User: The target is monooxygenase YcnE from Saezia sanguinis.

Target sequence: MTNQIIIVAALSVKPECKQEVLQFLKGLIEKSREETGNIQYNLHQSTTDANKLTFIEIWESQKAVDTHGQTPHFKAFEAFIKDKVDALSIELMQKII

Starting minibinder: SLEELREAFSGLSPEERQRRKDAARQIGPAAFHALVMAKLSPEEEQRVKEIRDAAADTVEALD

The two are predicted to dock like this:
């Protein structure tokens, strides 16, 4: 088992907000990939629901995840995404095999 | 202050430190979910942000 943390974060975006959300997320992704301890920060679209967008992130450690949540770019995303999504889920996990 | 928090936690066993750290780490995602999904007044938003930031300080102090 590694110290790496995998995050799966799914957003069901309001259809009228999708394009502005995608534009904003480009900046979030760029800044997040620059963080020490980020291994991967990728955005995916559901094949059955075009408004469901899922981040799959890989971080070197839980401490790197803790730091990410306190960055200005994450807090800006938190403020931006308010009222633009119908559902949100976040799962933190570790690879065991 | 972070130094004061670290001193307050210095007497805890490793198991107690880990339990408190795990609990504080769950507050961040829950606060994010509330700030994004819940209909909060400006005062409630500020309170949730303060709780989020205090939990982050707790995690740092227990590292």
């Amino acid at each position: 088992m590694t110290n790496q943390i995998i995050i799966v974060a799914a957003l069901s975006v309001k259809p009228e907000c999708k394009q502005e959300v995608l534009q904003f997320l480009k900046g979030l992704i760029e800044k997040s990939r620059e963080e020490t301890g980020n291994i991967q920060y990728n955005l995916h679209q559901s094949t059955t629901d075009a408004n469901k967008l899922t981040f799959i992130e890989i971080w070197e450690s839980q401490k790197a995840v803790d730091t990410h949540g306190q960055t200005p770019h994450f807090k800006a995303f938190e403020a931006f995404i308010k009222d633009k999504v119908d559902a949100l889920s976040i799962e933190l996990m570790q690879k065991i095999i | 202050s972070l130094e004061e928090l670290r001193e307050a936690f210095s007497g805890l066993s490793p198991e107690e430190r880990q339990r408190r750290k795990d609990a504080a780490r769950q507050i961040g995602p829950a606060a994010f979910h509330a700030l994004v999904m819940a209909k909060l007044s400006p005062e409630e938003e500020q309170r949730v942000k303060e709780i989020r930031d205090a939990a982050a300080d707790t995690v740092e102090a227990l590292d």

Advisor: All structures and binding changes here are computed predictions, not measurements.

User: The first candidate makes F32->I, H33->E and E45->D in the binder. F32 nestles among target F74, F77, E78, L88 and I90, H33 hydrogen-bonds to target L88's backbone, and E45 forms a salt bridge with target K82. Does binding rise?

Advisor: No, predicted binding falls sharply, and the starting design stays. The binder cannot be placed reliably. Losing the ring at 32 may underfill a largely hydrophobic patch, but no substitution is isolated.

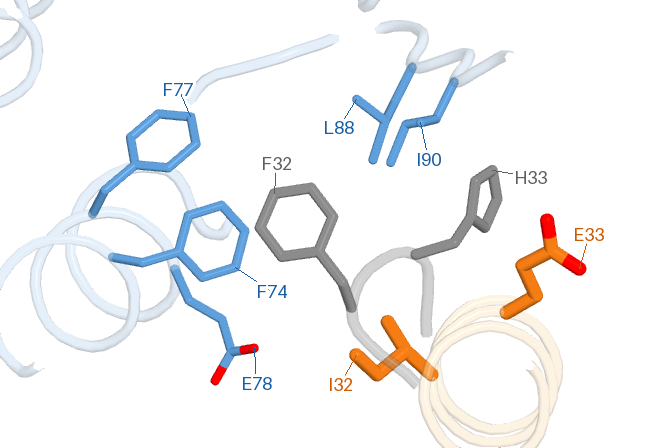
F32->I and H33->E overlaid on the earlier pose, with old side chains gray, new ones orange and target F74, F77, E78, L88 and I90 blue. These views use one predicted model apiece and draw its polar contacts as dashes; the discussion ignores those that don't recur across predictions.

User: Would S10->A, H33->F and D63->S make a stronger or weaker binder? S10 has no steady target contact, H33 in helix 2 rests on target L88, and terminal D63 pairs with target K63.

Advisor: Stronger, by prediction, so this becomes the current lead. F33 still rests on L88 without the hydrogen bond, while A10 and S63 make no steady contact. A nonpolar ring plausibly suits that leucine better, though the other substitutions may contribute.

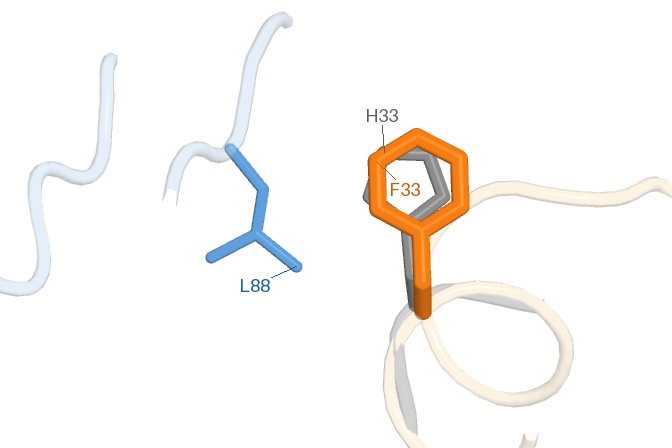
H33->F beside target L88.

User: P29 in helix 2 has no lasting target contact. Does P29->R outperform the current lead?

Advisor: Yes, it is predicted to bind better and is carried forward. R29 only grazes target L92, but binder F33 now also reaches target S89 and I90, and binder L35's backbone hydrogen-bonds to target K82. Binder R25 and R52 lose packing against target D66 and K75, respectively. Proline constrains the backbone, so replacing it may let the helix settle better.

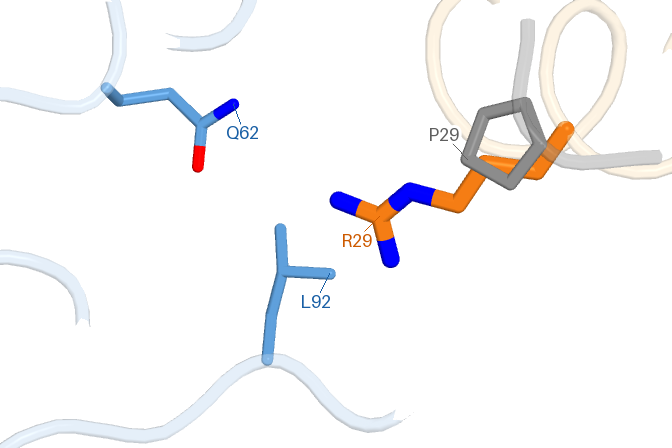
P29->R with target Q62 and L92.

User: Next come L35->M, D53->E and E60->Q. L35 leans on target E78, while D53 and E60 in helix 3 form salt bridges with target K75 and K63. Does binding rise?

Advisor: No, it falls in the prediction. M35 keeps the leucine's contacts and binder R52 gains a hydrogen bond to target G69's backbone, but both salt bridges disappear, which may explain the decline. E53 keeps its charge yet loses its partner, suggesting that length matters there.

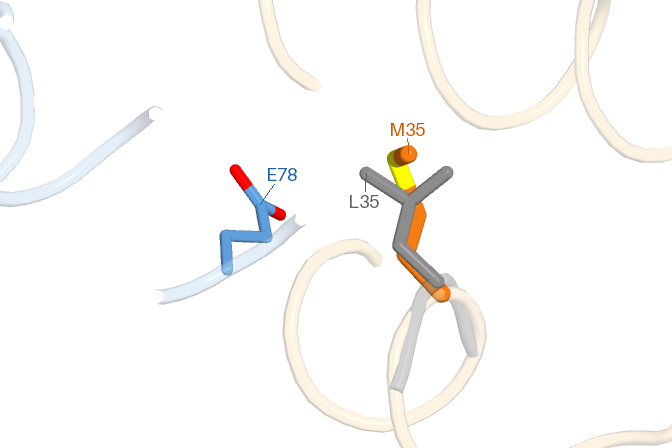
L35->M against target E78.

User: Would E45->F, D53->F and A56->R, all in helix 3, strengthen or weaken binding? E45 brushes target K82, D53 pairs with target K75, and A56 sits against target Q70.

Advisor: The modelled binding is much weaker. F45 lies against K82, and R56 contacts target G69 and Q70 and pairs with E78. However, F53 loses the salt bridge, and binder F33 and L35 lose packing. R56 also sits near the positive K75, so repulsion and a disturbed helix 2 may outweigh the gains.

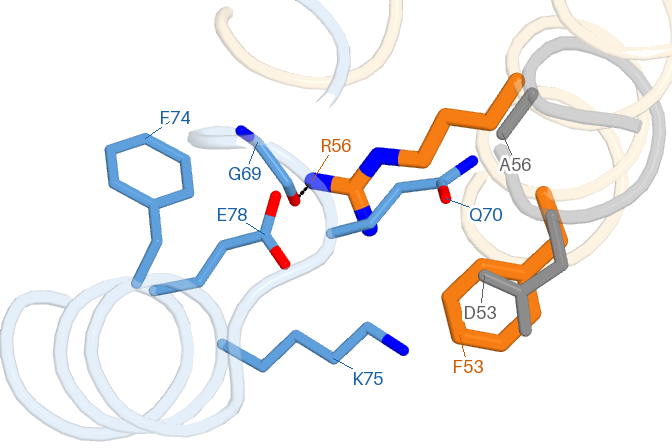
A56->R and D53->F with target G69, Q70, F74, K75 and E78.

User: Consider R25->Q, L35->A and A38->L. R25 touches target Q62 and pairs with D66, L35 meets target E78, and the backbones of L35 and loop residue A38 hydrogen-bond to target K82. Does this candidate beat the current lead?

Advisor: No, it is predicted to bind far worse, with no dependable placement. Removing a charge and trimming the leucine could loosen helix 2 at two points, though the individual effects are unresolved.

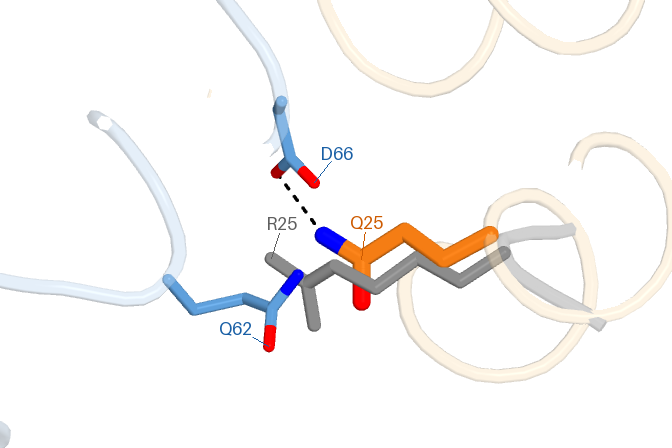
R25->Q near target Q62 and D66.

User: Does binding rise after F33->H, A56->Q and E60->D? F33 covers target L88, S89 and I90, A56 meets target Q70, and E60 pairs with target K63.

Advisor: No, computed binding drops. H33 regains its hydrogen bond to L88's backbone but misses S89 and I90. Q56 hydrogen-bonds to Q70, while binder positions 53 and 60 lose their salt bridges and V59 leaves target D66. The new hydrogen bonds apparently cannot repay the lost packing and charge pairing.

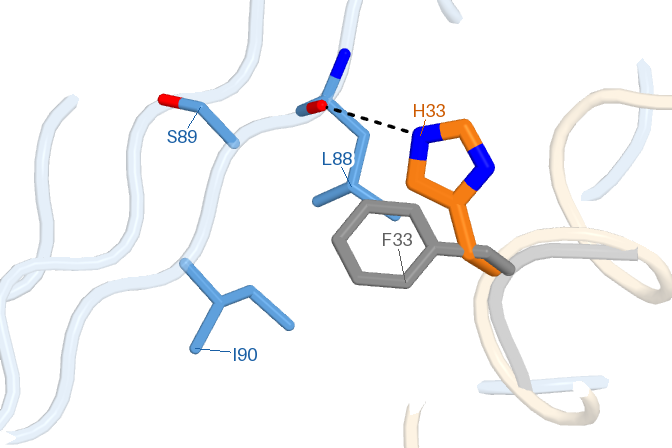
F33->H beside target L88, S89 and I90.

User: Binder M37 lies against target A87 and L88, loop residue K39 has no steady partner, and E60 pairs with target K63. Would M37->F, K39->G and E60->R give a stronger or weaker binder?

Advisor: A weaker one is expected. F37 extends to target V85 and D86, G39 and R60 make no steady contact, and binder E45 pairs with target K82. Meanwhile, binder F33 and V36 lose some packing, and L35 loses its hydrogen bond. The bulkier ring may nudge its neighbours out of place, or glycine may loosen the loop.

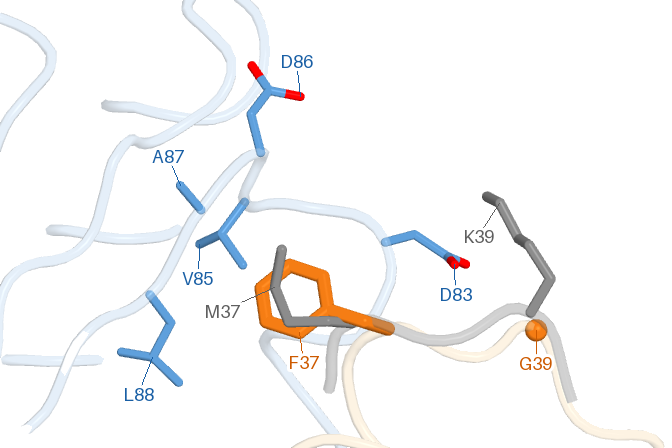
M37->F and K39->G with target D83, V85, D86, A87 and L88.

User: Does A56->G alone outperform the current lead? The alanine rests against target Q70.

Advisor: No, predicted binding is on par, and the current lead stays. G56 only skims Q70, and binder R52 gains packing against target K75. The alanine's methyl group seems to add little.

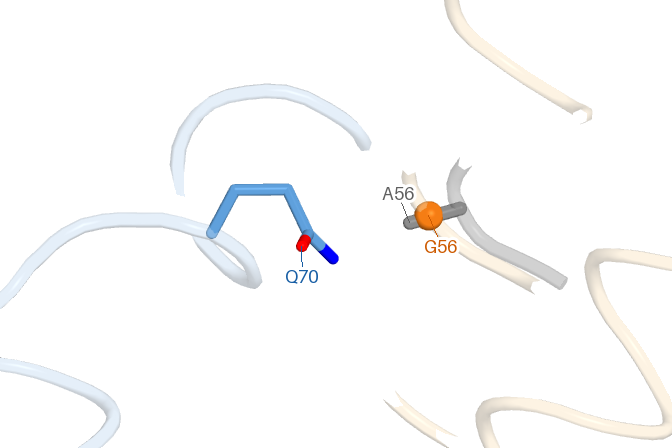
A56->G beside target Q70.

User: Does binding rise after F33->T, V36->H and A38->E? F33 spans target strand residues L88, S89 and I90, V36 tucks against target E78, I81 and L88, and A38's backbone hydrogen-bonds to target K82.

Advisor: No, predicted binding falls steeply, and the binder's position becomes too uncertain to describe contacts. Threonine probably covers less of the strand, and a larger, polar histidine may fit poorly between isoleucine and leucine. Any of the three substitutions could contribute.

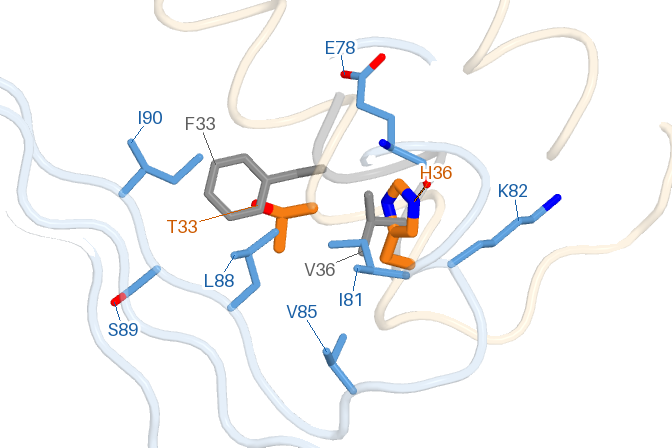
V36->H and F33->T with target E78, I81, K82, V85, L88, S89 and I90.

User: Suppose F32->G, M37->F and V59->H are made. F32 fills the patch around target F74 and F77, M37 meets target A87 and L88, and V59 in helix 3 touches target D66. Is the binder stronger or weaker?

Advisor: Far weaker in the prediction, which finds no reliable bound arrangement. Glycine has no side chain and favors helices poorly, so it could both empty the patch and unsettle helix 2. The two bulkier replacements may add to the damage.

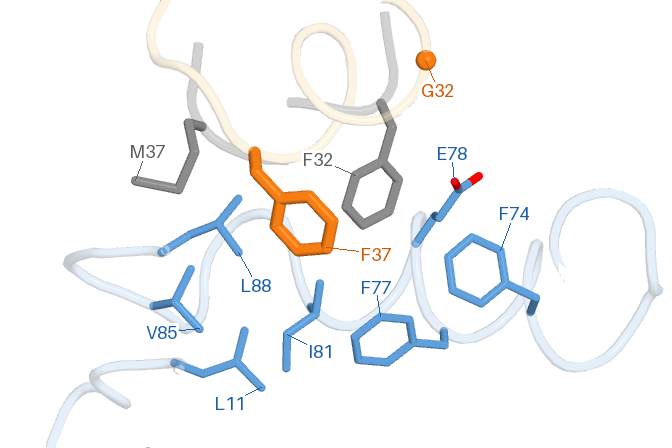
M37->F and F32->G with target L11, F74, F77, E78, I81, V85 and L88.

User: Now take A38->G, E45->Y and A56->G. A38's backbone hydrogen-bonds to target K82, E45 lightly touches that lysine, and A56 meets target Q70. Does this outperform the current lead?

Advisor: Yes, predicted binding improves, making this the current lead. Y45 lies against K82, while the glycines keep only faint contacts. Binder R52 shifts its packing from target E78 to K75, and the backbone hydrogen bonds to K82 and binder E60's salt bridge are lost. Tyrosine may help by covering the lysine's hydrocarbon stem. Still, its effect is not isolated, and phenylalanine makes a similar contact in an earlier, much poorer candidate.

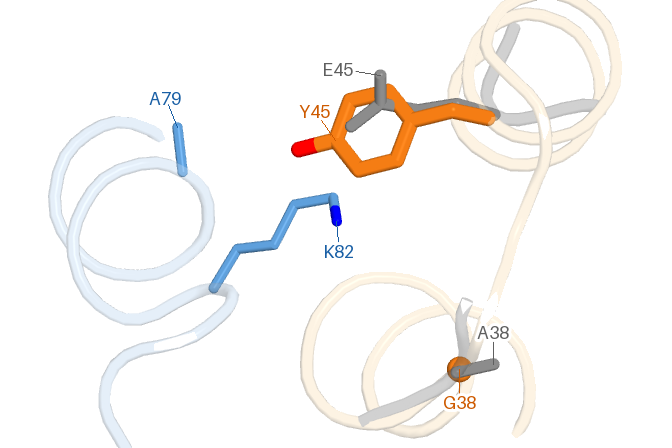
E45->Y and A38->G with target A79 and K82.

User: Binder L35 rests against target E78. Does binding rise after L35->K alone?

Advisor: No, computed binding drops sharply, and no trustworthy placement emerges. Although lysine could in principle pair with E78, target K82 is also nearby and may repel it. Leucine's branched, nonpolar shape may also support the binder's own fold.

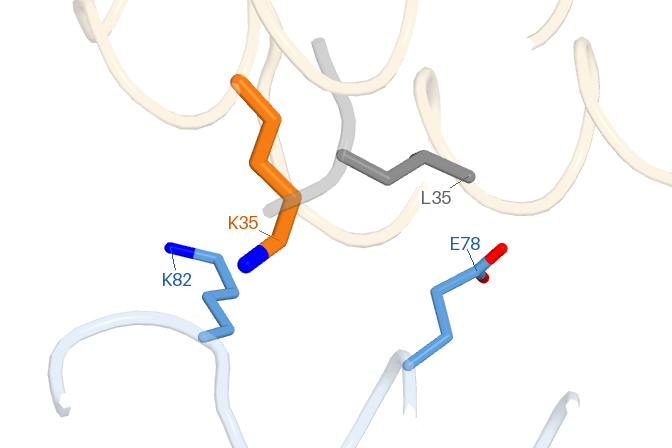
L35->K overlaid on the earlier pose, with target E78 and K82.

User: Would F32->W, F33->L and L35->M strengthen or weaken binding? F32 sits among target F74, F77, E78, L88 and I90, F33 covers target L88 through I90, and L35 touches target E78.

Advisor: They are predicted to weaken it greatly. W32 keeps the same partners and adds a hydrogen bond to E78, but L33 reaches only L88, and M35 merely brushes target E78 and K82. Binder M37 gains target V85 and D86, while binder V36 and R52 lose packing. The larger ring may shift helix 2, and leucine covers less of the strand, so hydrophobicity without the matching shape seems insufficient.

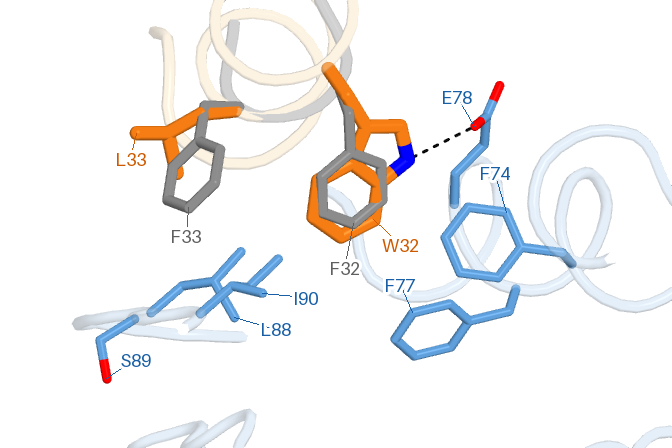
F32->W and F33->L with target F74, F77, E78, L88, S89 and I90.

User: Does a candidate with F32->I, V36->A and Y45->F beat the current lead? F32 occupies the hydrophobic patch, V36 contacts target E78, I81 and L88, and Y45 lies along target K82.

Advisor: No, its modelled binding is far poorer, and its contacts cannot be assigned with confidence. Positions 32 and 36 lie one helical turn apart, so shrinking both probably hollows out the same binding face. The effect of losing tyrosine's hydroxyl cannot be separated.

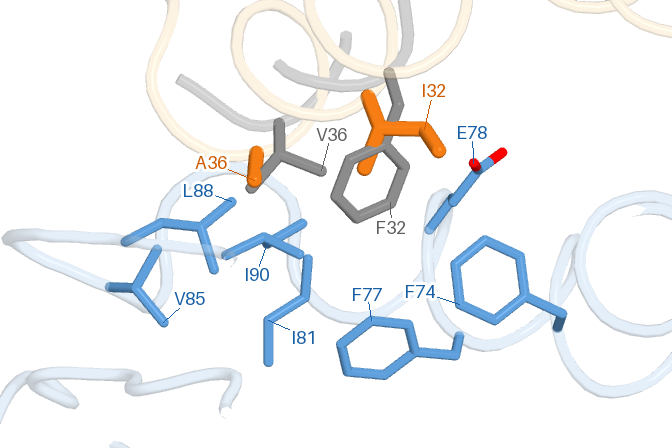
F32->I and V36->A with target F74, F77, E78, I81, V85, L88 and I90.

User: Does binding rise after R25->K, F32->M and R52->Y? R25 touches target Q62 and pairs with D66, F32 meets the target's F74 and F77 patch, and R52 lies against target K75 while pairing with E78.

Advisor: No, it is predicted to fall a long way, leaving the binder's placement uncertain. Flexible methionine may not replace a flat ring, tyrosine cannot form the salt bridge, and lysine keeps arginine's charge without its reach. Their separate costs are unknown.

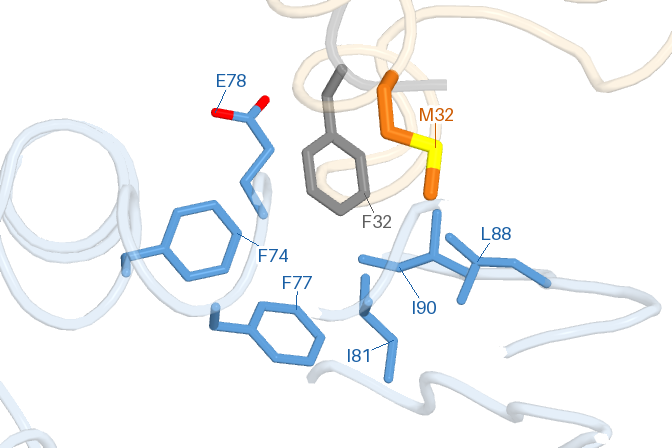
F32->M with target F74, F77, E78, I81, L88 and I90.

User: Which design is best overall?

Advisor: The current lead, which is predicted to bind far better than the start. It carries S10->A, P29->R, H33->F, A38->G, E45->Y, A56->G and D63->S.

Final sequence: SLEELREAFAGLSPEERQRRKDAARQIGRAAFFALVMGKLSPEEYQRVKEIRDAAGDTVEALS

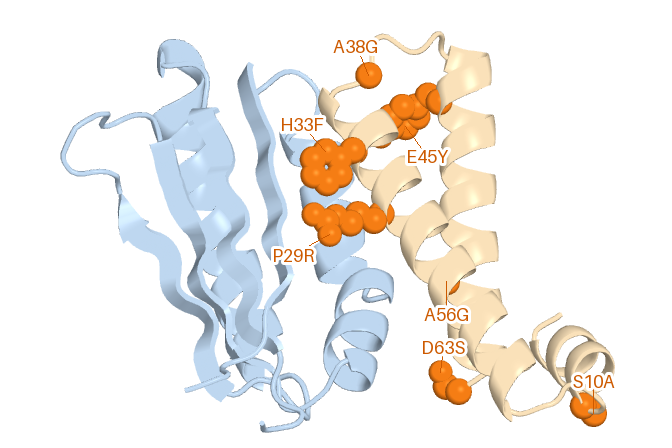
The final complex, with the target pale blue, the binder pale orange and side chains that differ from the start as orange spheres.

User: What does this target want from a binder?

Advisor: The predictions favor a closely fitted nonpolar face on helix 2: phenylalanine at 32 for the patch around target F74 and F77, another at 33 along target L88 through I90, and L35, V36 and M37 beside them. Every candidate replacing F32 fares far worse, though always with other substitutions.

Around that core, they favor binder R25, R52 and D53 pairing with target D66, E78 and K75, respectively. Arginine is preferred to proline at 29, where it hydrogen-bonds to target I90's backbone in the final design. Tyrosine at 45 appears to suit target K82, and 56 accepts alanine or glycine.

The predictions argue against lysine at 35, against shrinking, enlarging or adding polarity to the core, and against gaining peripheral contacts at the expense of helix 2's packing.